Engineer: How does a binder cover a patch of leucines, isoleucines and tyrosines while also satisfying the polar and charged groups among them? That is the problem at this site on the peptidase C39 domain of HlyB, the alpha-hemolysin translocation ATP-binding protein of Escherichia coli O157:H7. The binder is a nanobody.

The target sequence is: MMSKCSSHNSLYALILLAQYHNITVNAETIRHQYNTHTQDFGVTEWLLAAKSIGLKAKYVEKHFSRLSIISLPALIWRDDGKHYILSRITKDSSRYLVYDPEQHQSLTFSRDEFEKLYQGKVILV

The starting nanobody is: QLQLVESGGGLVQAGGSMRLSCAASRNIRNYLMGWHRQAPGKQRELVAKIILEMTLYADSVKGRFTISRDNTKNTVYLQMNSLKVEDTAVYYCAAQELFGIDYYWGQGTQVTVSS

This is the structural model for those sequences.
Amino acid sequence: MMSKCSSHNSLYALILLAQYHNITVNAETIRHQYNTHTQDFGVTEWLLAAKSIGLKAKYVEKHFSRLSIISLPALIWRDDGKHYILSRITKDSSRYLVYDPEQHQSLTFSRDEFEKLYQGKVILV
Amino acid sequence: QLQLVESGGGLVQAGGSMRLSCAASRNIRNYLMGWHRQAPGKQRELVAKIILEMTLYADSVKGRFTISRDNTKNTVYLQMNSLKVEDTAVYYCAAQELFGIDYYWGQGTQVTVSS
Repeated sequence: MMSKCSSHNSLYALILLAQYHNITVNAETIRHQYNTHTQDFGVTEWLLAAKSIGLKAKYVEKHFSRLSIISLPALIWRDDGKHYILSRITKDSSRYLVYDPEQHQSLTFSRDEFEKLYQGKVILV
Repeated sequence: QLQLVESGGGLVQAGGSMRLSCAASRNIRNYLMGWHRQAPGKQRELVAKIILEMTLYADSVKGRFTISRDNTKNTVYLQMNSLKVEDTAVYYCAAQELFGIDYYWGQGTQVTVSS
């Protein structure tokens, strides 16, 4: 098994959320620290990483029907273990705007599309 | 809102270099900044993006173009080396607030590469 940076999605999400909350983060130092990590972060790993840089974070489980009441942006898990950052839900809950930290790209999902990928796991920041 | 003004475009011979600048009217710390280009008869396409120190490049420009930013000057740069005729386009600076939905665009600057 050759070295691979399988944690890129998790690390990019952490760095971007920290930046959003005005926490100074040396992105090269963090990428170097996790360079040999071969798995996407789970909830515990992500919370420990956030704590290490001073980002307050809280894990919650939220049923899809309750997402409109949470503070955004928030971290969510995809069914493949990678993350999106949920950044906006329209007032009628018909559109879900997410940010893909690995592709540096915003995506918009319909309600039905988002419900299929959503796993119920959220980190509030 | 945020206003973007490009400069640095012009005429250059193939193989040459050029640096574009994009001055922002506000602090760009929490913006995803980028350059796009539109050649005659083609759709606007991404050239490069930057947030913090993370960059992404179109395959057609990798190794030749470098995006950078200076947050103290609220300015983003595009260093273009080894220019080819097919790089001829209007180059647009773009910004999106991190986790926002609105894009902001400059007016564009013409880059013409002659053989």

Analyst: Everything said here about binding, structures and outcomes alike, is computed rather than measured. Each step makes one substitution in the current lead, the best design so far, and is judged against it. Residues are numbered sequentially along each chain, not by an antibody scheme.

Engineer: The first step is Leu56His in the binder's CDR2, where leucine only grazes target Gln103. What happens?

Analyst: The variant is predicted to bind worse, though with some doubt, and the starting design stays. Histidine just brushes target His104, while binder Met54 shifts from His104 to target Ile15. A few contacts appear elsewhere, so the cause is unclear.

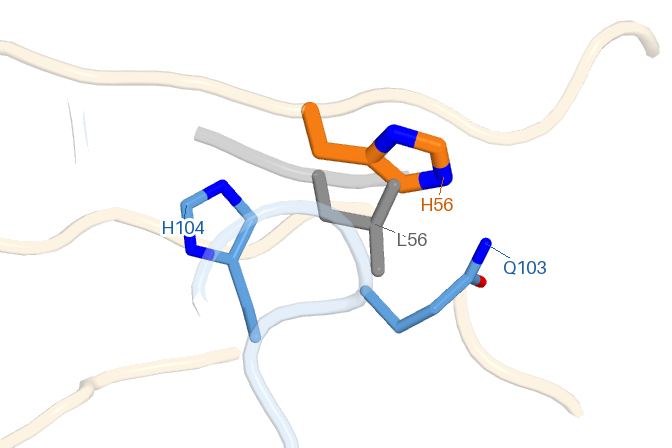
Leu56His beside target Gln103 and His104, with the old side chain gray, the new one orange and target residues blue. These views use one predicted model apiece and draw its polar contacts as dashes; only those that persist from model to model count as bonds in the text.

Engineer: In CDR3, binder Phe99 lies against target Leu16, Leu17, Tyr20, Pro73, Ile85, Ser87 and Tyr99. What does Phe99Met do?

Analyst: It is predicted to bind far worse, and no reliable arrangement of the complex emerges. Methionine is hydrophobic too, but its flexible chain probably cannot fill this pocket as a broad, rigid ring does. Phenylalanine stays.

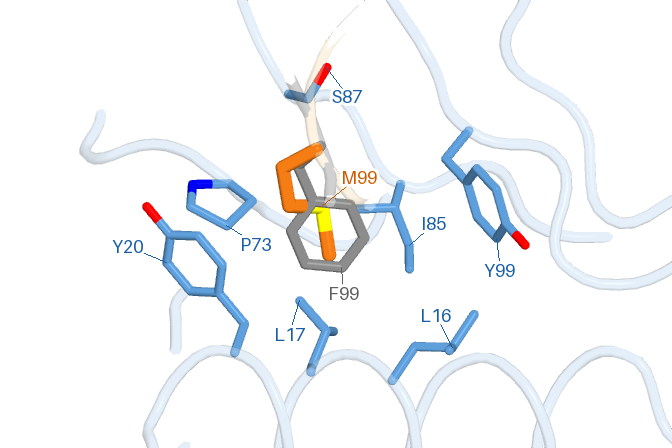
Phe99Met among target Leu16, Leu17, Tyr20, Pro73, Ile85, Ser87 and Tyr99.

Engineer: What about Asn30Tyr in CDR1? The asparagine hydrogen-bonds to target Gln19.

Analyst: Predicted binding is about the same, so the substitution is not kept. Tyrosine hydrogen-bonds to the target's Gln19 backbone and Asn22, and rests against its Tyr20. However, binder Arg29 loses its hold on Gln19, so the gains and losses may cancel.

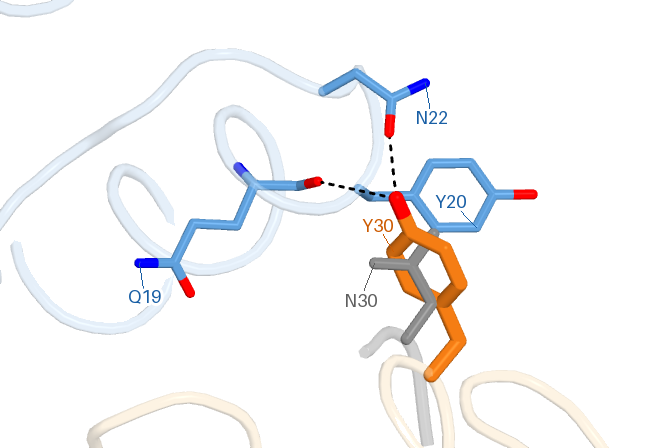
Asn30Tyr with target Gln19, Tyr20 and Asn22.

Engineer: Binder Arg29 itself hydrogen-bonds to target Gln19 and Asn22, and leans on Gln19. How does Arg29Gln fare?

Analyst: It is predicted to bind about as well, and arginine remains. Glutamine scarcely reaches target Gln19, but contacts shift elsewhere: binder Leu32 meets target Tyr99, for example, and binder Glu53 meets target Ala27. That may offset the lost hydrogen bonds.

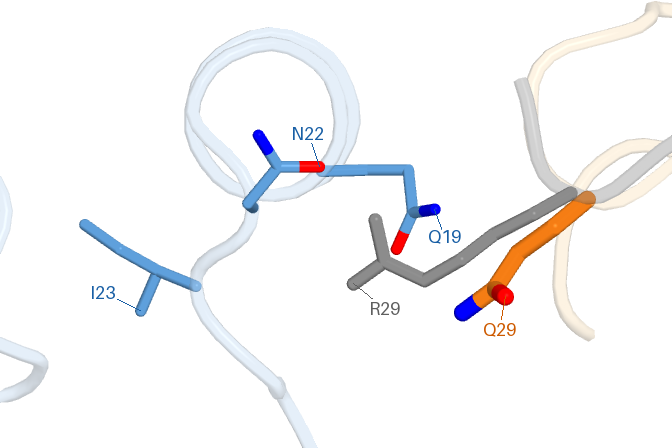
Arg29Gln near target Gln19, Asn22 and Ile23.

Engineer: Back in CDR3, binder Leu98 sits against target Leu16. What comes of Leu98Trp?

Analyst: With tryptophan, the nanobody is predicted to bind far worse, so leucine stays. The binder has no dependable placement from which to read contacts. Plausibly, the double ring is too bulky for the space beside binder Phe99.

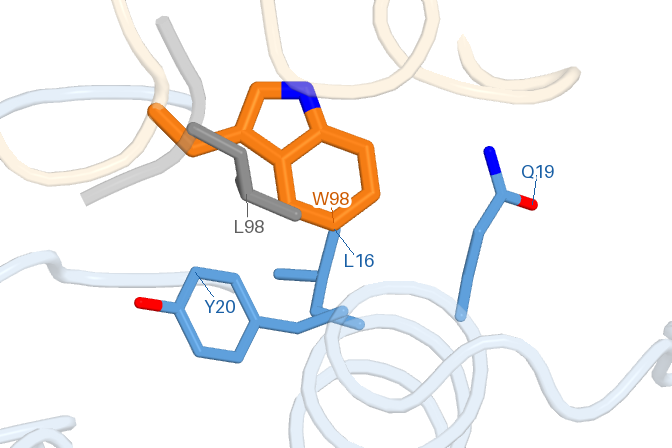
Leu98Trp with target Leu16, Gln19 and Tyr20.

Engineer: Binder Gly100 makes only glancing contact with target Leu97 and Ser106. What does Gly100Glu bring?

Analyst: This design is predicted to bind better and becomes the current lead. Glutamate forms a salt bridge with target Arg88, and its backbone hydrogen-bonds to target Ser106. Either contact could help, and replacing a flexible glycine may also steady the loop.

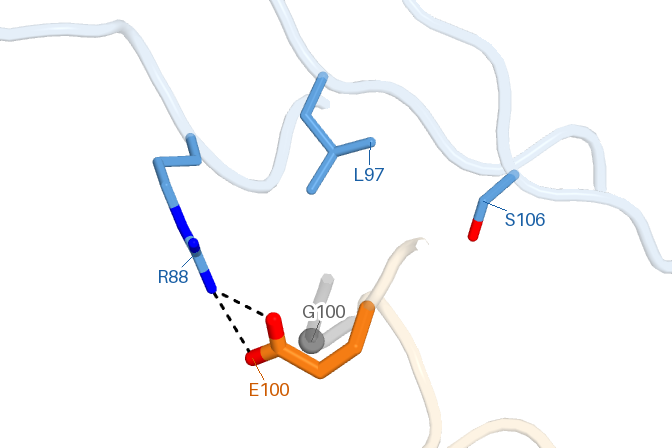
Gly100Glu with target Arg88, Leu97 and Ser106.

Engineer: In this lead, binder Leu98 touches both Leu16 and Tyr99 of the target. How about Leu98Val?

Analyst: Valine is predicted to bind far worse, with no trustworthy bound structure, and is dropped. It is shorter and branches next to the backbone, so it may fail to reach those partners. Together with tryptophan, it suggests that shape matters here as well as hydrophobicity.

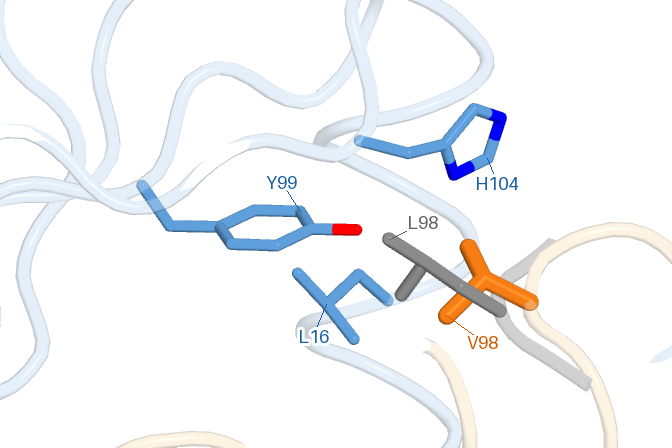
Leu98Val, with the old binder laid onto the new pose, near target Leu16, Tyr99 and His104.

Engineer: With Glu100 in place, binder Phe99 occupies the same pocket and also makes a backbone hydrogen bond to target Ser87. What does Phe99Met do in this setting?

Analyst: Again the variant is predicted to bind far worse, and it cannot be placed on the target with confidence. The neighboring glutamate apparently cannot make up for the missing ring, so the current lead stands.

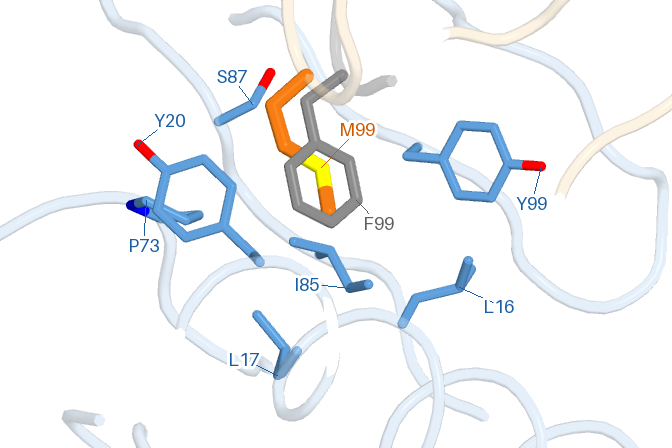
Phe99Met surrounded by target Leu16, Leu17, Tyr20, Pro73, Ile85, Ser87 and Tyr99.

Engineer: Glu100Gln removes the charge from the binder residue that pairs with target Arg88 and bonds to target Ser106. What follows?

Analyst: Predicted binding is essentially unchanged, and glutamate is retained. Glutamine loses the salt bridge but keeps the backbone bond to Ser106, which suggests that the charge is dispensable. Compensation is also possible, since binder Glu53 gains a salt bridge with target Arg31 and a bond to the backbone of target Glu28, although it nears that residue's like charge.

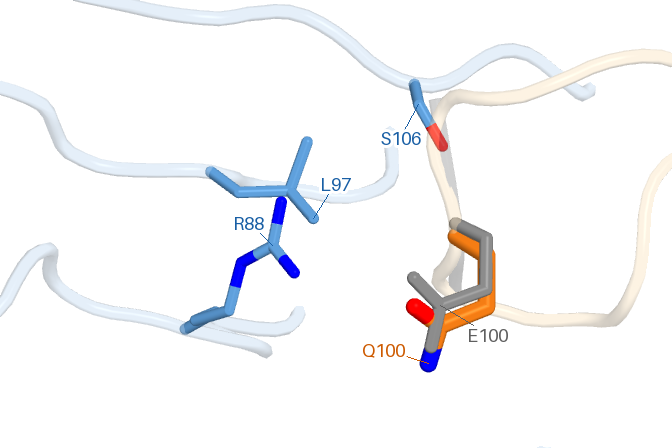
Glu100Gln beside target Arg88, Leu97 and Ser106.

Engineer: Binder Leu56 now rests against target Gln103 and His104. What is the effect of Leu56Gln?

Analyst: The two designs are predicted to bind about equally, so leucine stays. Glutamine keeps the His104 contact and hydrogen-bonds to the backbone of target Glu102. Meanwhile, binder Leu32 and Leu98 lose touch with target His104 and Leu16 respectively, perhaps making an even trade.

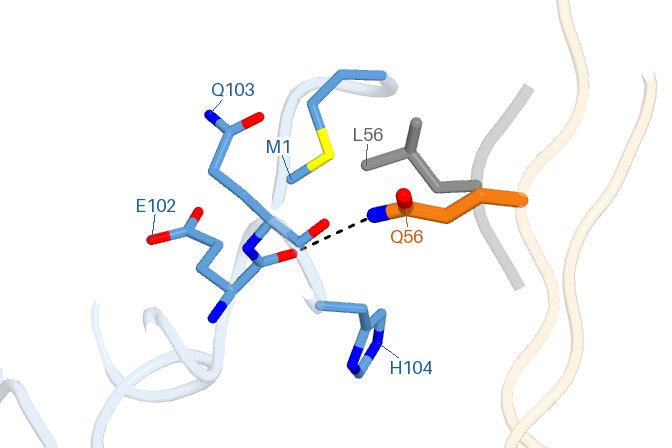
Leu56Gln with target Met1, Glu102, Gln103 and His104.

Engineer: Also in CDR2, binder Leu52 contacts Gln19 on a target helix. What happens with Leu52Tyr?

Analyst: The tyrosine version is predicted to bind better and takes over as the current lead, carrying Glu100 with it. The ring spans target Leu16 and Gln19, and covering more of the helix is a likely reason. Nearby, binder Arg29 gains a hydrogen bond to the Gln19 backbone, while binder Asn30 loses its bond to that residue.

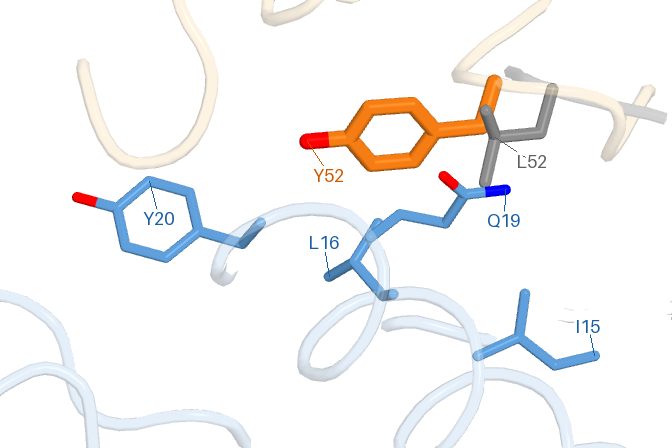
Leu52Tyr against target Ile15, Leu16, Gln19 and Tyr20.

Engineer: So binder Arg29 now bonds to target Asn22 and to both the side chain and backbone of target Gln19. And Arg29Asn?

Analyst: It is predicted to bind worse and is set aside. Asparagine makes no lasting contact with the target, probably because it is too short. Glutamine's tolerance in the starting design may reflect its extra length or the different surroundings there.

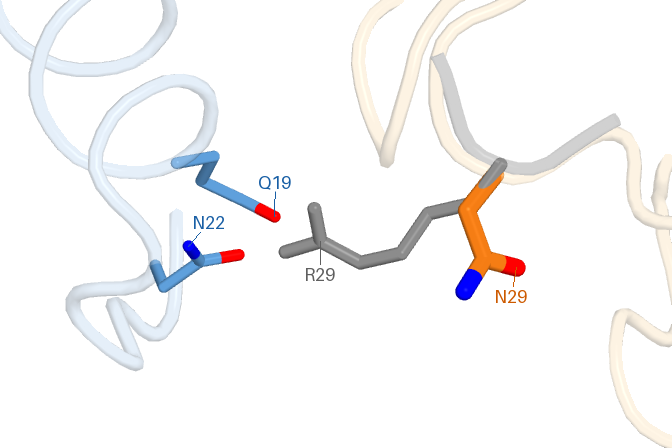
Arg29Asn near target Gln19 and Asn22.

Engineer: What about Leu98Met, replacing the binder leucine that touches target Leu16 and Tyr99?

Analyst: Methionine is predicted to bind worse, so leucine is kept. It holds on to target Leu16 but exchanges target Tyr99 for Tyr20. Binder Phe99 loses its Leu16 contact and binder Glu100 its salt bridge, suggesting that a different shape here unsettles the adjoining loop.

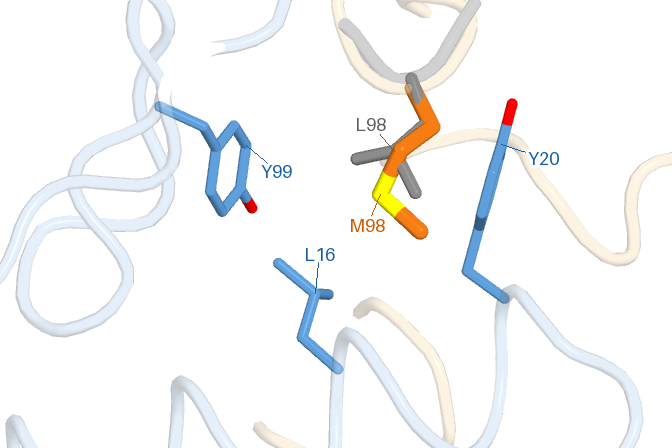
Leu98Met with target Leu16, Tyr20 and Tyr99.

Engineer: Binder Glu53, in CDR2, has no consistent partner on the target. How does Glu53Asp turn out?

Analyst: The nanobody is predicted to bind better, and Asp53 joins Tyr52 and Glu100 in the current lead. Aspartate nestles against target Ala27 and hydrogen-bonds to its backbone. The charge is unchanged, so the shorter, less mobile side chain probably positions its carboxylate more favorably.

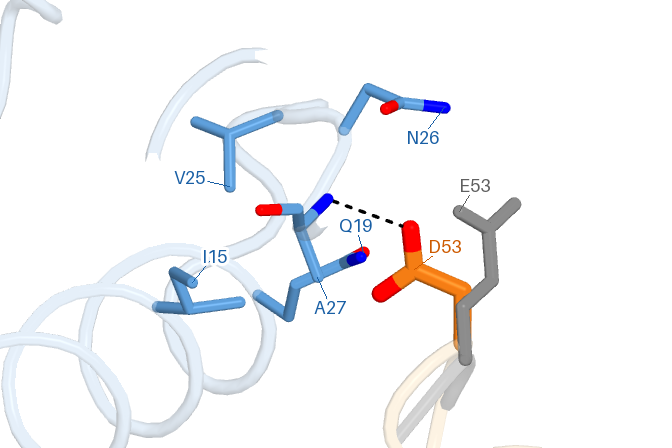
Glu53Asp near target Ile15, Gln19, Val25, Asn26 and Ala27.

Engineer: Binder Tyr52 lies across target Leu16 and Gln19. What does Tyr52Thr give?

Analyst: A design that is predicted to bind worse, so tyrosine remains. Threonine touches target Ile15 and Gln19 but misses Leu16. Binder Leu32 and Lys49 also lose packing against target His104, as does binder Leu98 against target Tyr99. The ring may therefore help seat the wider interface.

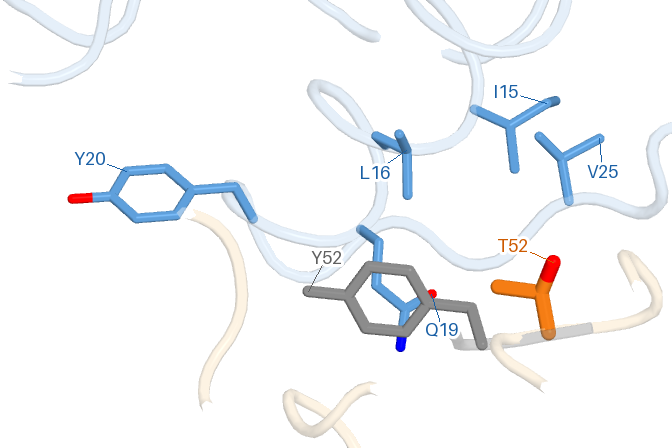
Tyr52Thr with target Ile15, Leu16, Gln19, Tyr20 and Val25.

Engineer: And Tyr52Val, which puts a purely hydrophobic group where that ring meets target Leu16 and Gln19?

Analyst: This too is predicted to bind worse and is not kept. Valine reaches only Gln19. Amid other shifts, hydrogen bonds disappear between binder Arg29 and target Asn22, and between binder Asp53 and target Ala27. Leucine, threonine and valine all miss target Leu16, which points to reach as tyrosine's advantage.

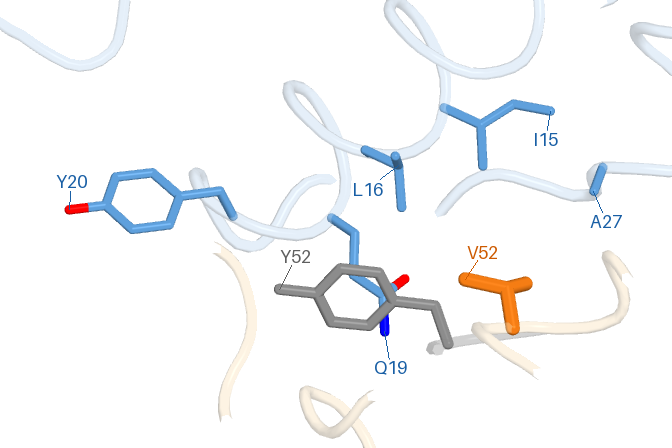
Tyr52Val with target Ile15, Leu16, Gln19, Tyr20 and Ala27.

Engineer: Binder Asp53 touches target Ala27 and bonds to its backbone. What happens with Asp53Val?

Analyst: The variant is predicted to bind worse, and aspartate stays. Valine contacts target Ala27 and Gln19, and its backbone hydrogen-bonds to Gln19. Its side chain cannot bond to the Ala27 backbone, however, and that polar contact seems to be worth more than the added packing.

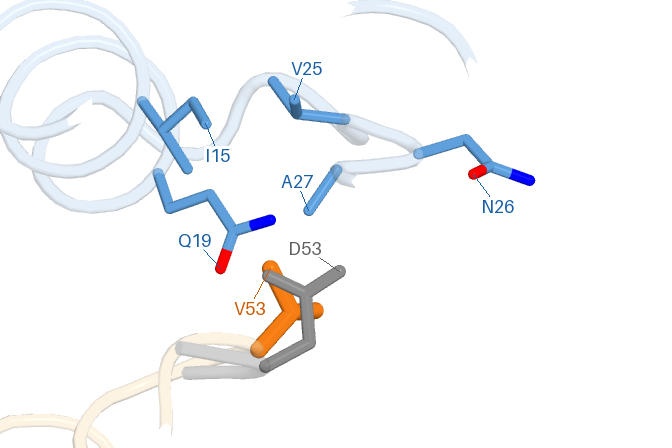
Asp53Val near target Ile15, Gln19, Val25, Asn26 and Ala27.

Engineer: Which design comes out best overall?

Analyst: The one combining Gly100Glu, Leu52Tyr and Glu53Asp. It is predicted to bind far better than the starting nanobody, and its interface is modelled with confidence.

Its sequence is: QLQLVESGGGLVQAGGSMRLSCAASRNIRNYLMGWHRQAPGKQRELVAKIIYDMTLYADSVKGRFTISRDNTKNTVYLQMNSLKVEDTAVYYCAAQELFEIDYYWGQGTQVTVSS

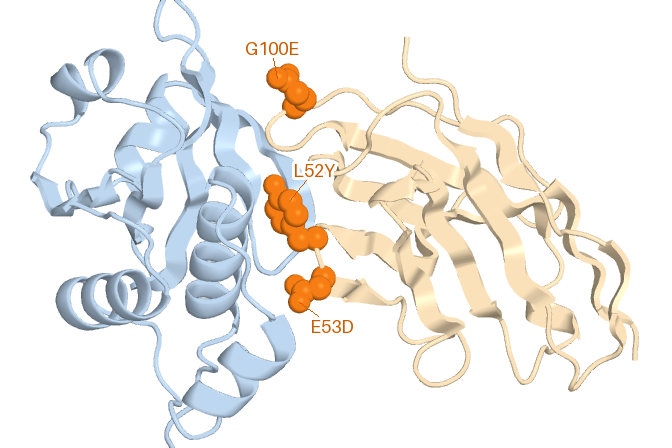
The whole final complex, with the target pale blue, the binder pale orange and the side chains that differ from the start as orange spheres.

Engineer: What, then, does this target want from a binder?

Analyst: The predictions favor a closely fitted hydrophobic center in CDR3. That means phenylalanine at binder position 99, in the pocket lined by target Leu16, Tyr20, Pro73, Ile85, Ser87 and Tyr99, and leucine at binder position 98. From CDR2, they favor a tyrosine at 52 that reaches across target Leu16 and Gln19.

Around that center they favor well-placed polar groups on the binder: aspartate at 53 for the backbone of target Ala27, and a long hydrogen-bond donor such as arginine at 29 for target Gln19 and Asn22. At binder position 100, glutamate and glutamine serve about equally, both with a backbone bond to target Ser106.

The substitutions to avoid, by these predictions, are methionine at binder position 99, tryptophan, valine or methionine at 98, small branched residues at 52, valine at 53, asparagine at 29 and probably histidine at 56. Extra hydrogen bonds, such as those from tyrosine at 30 or glutamine at 56, bring no expected gain here, where other contacts are lost in exchange.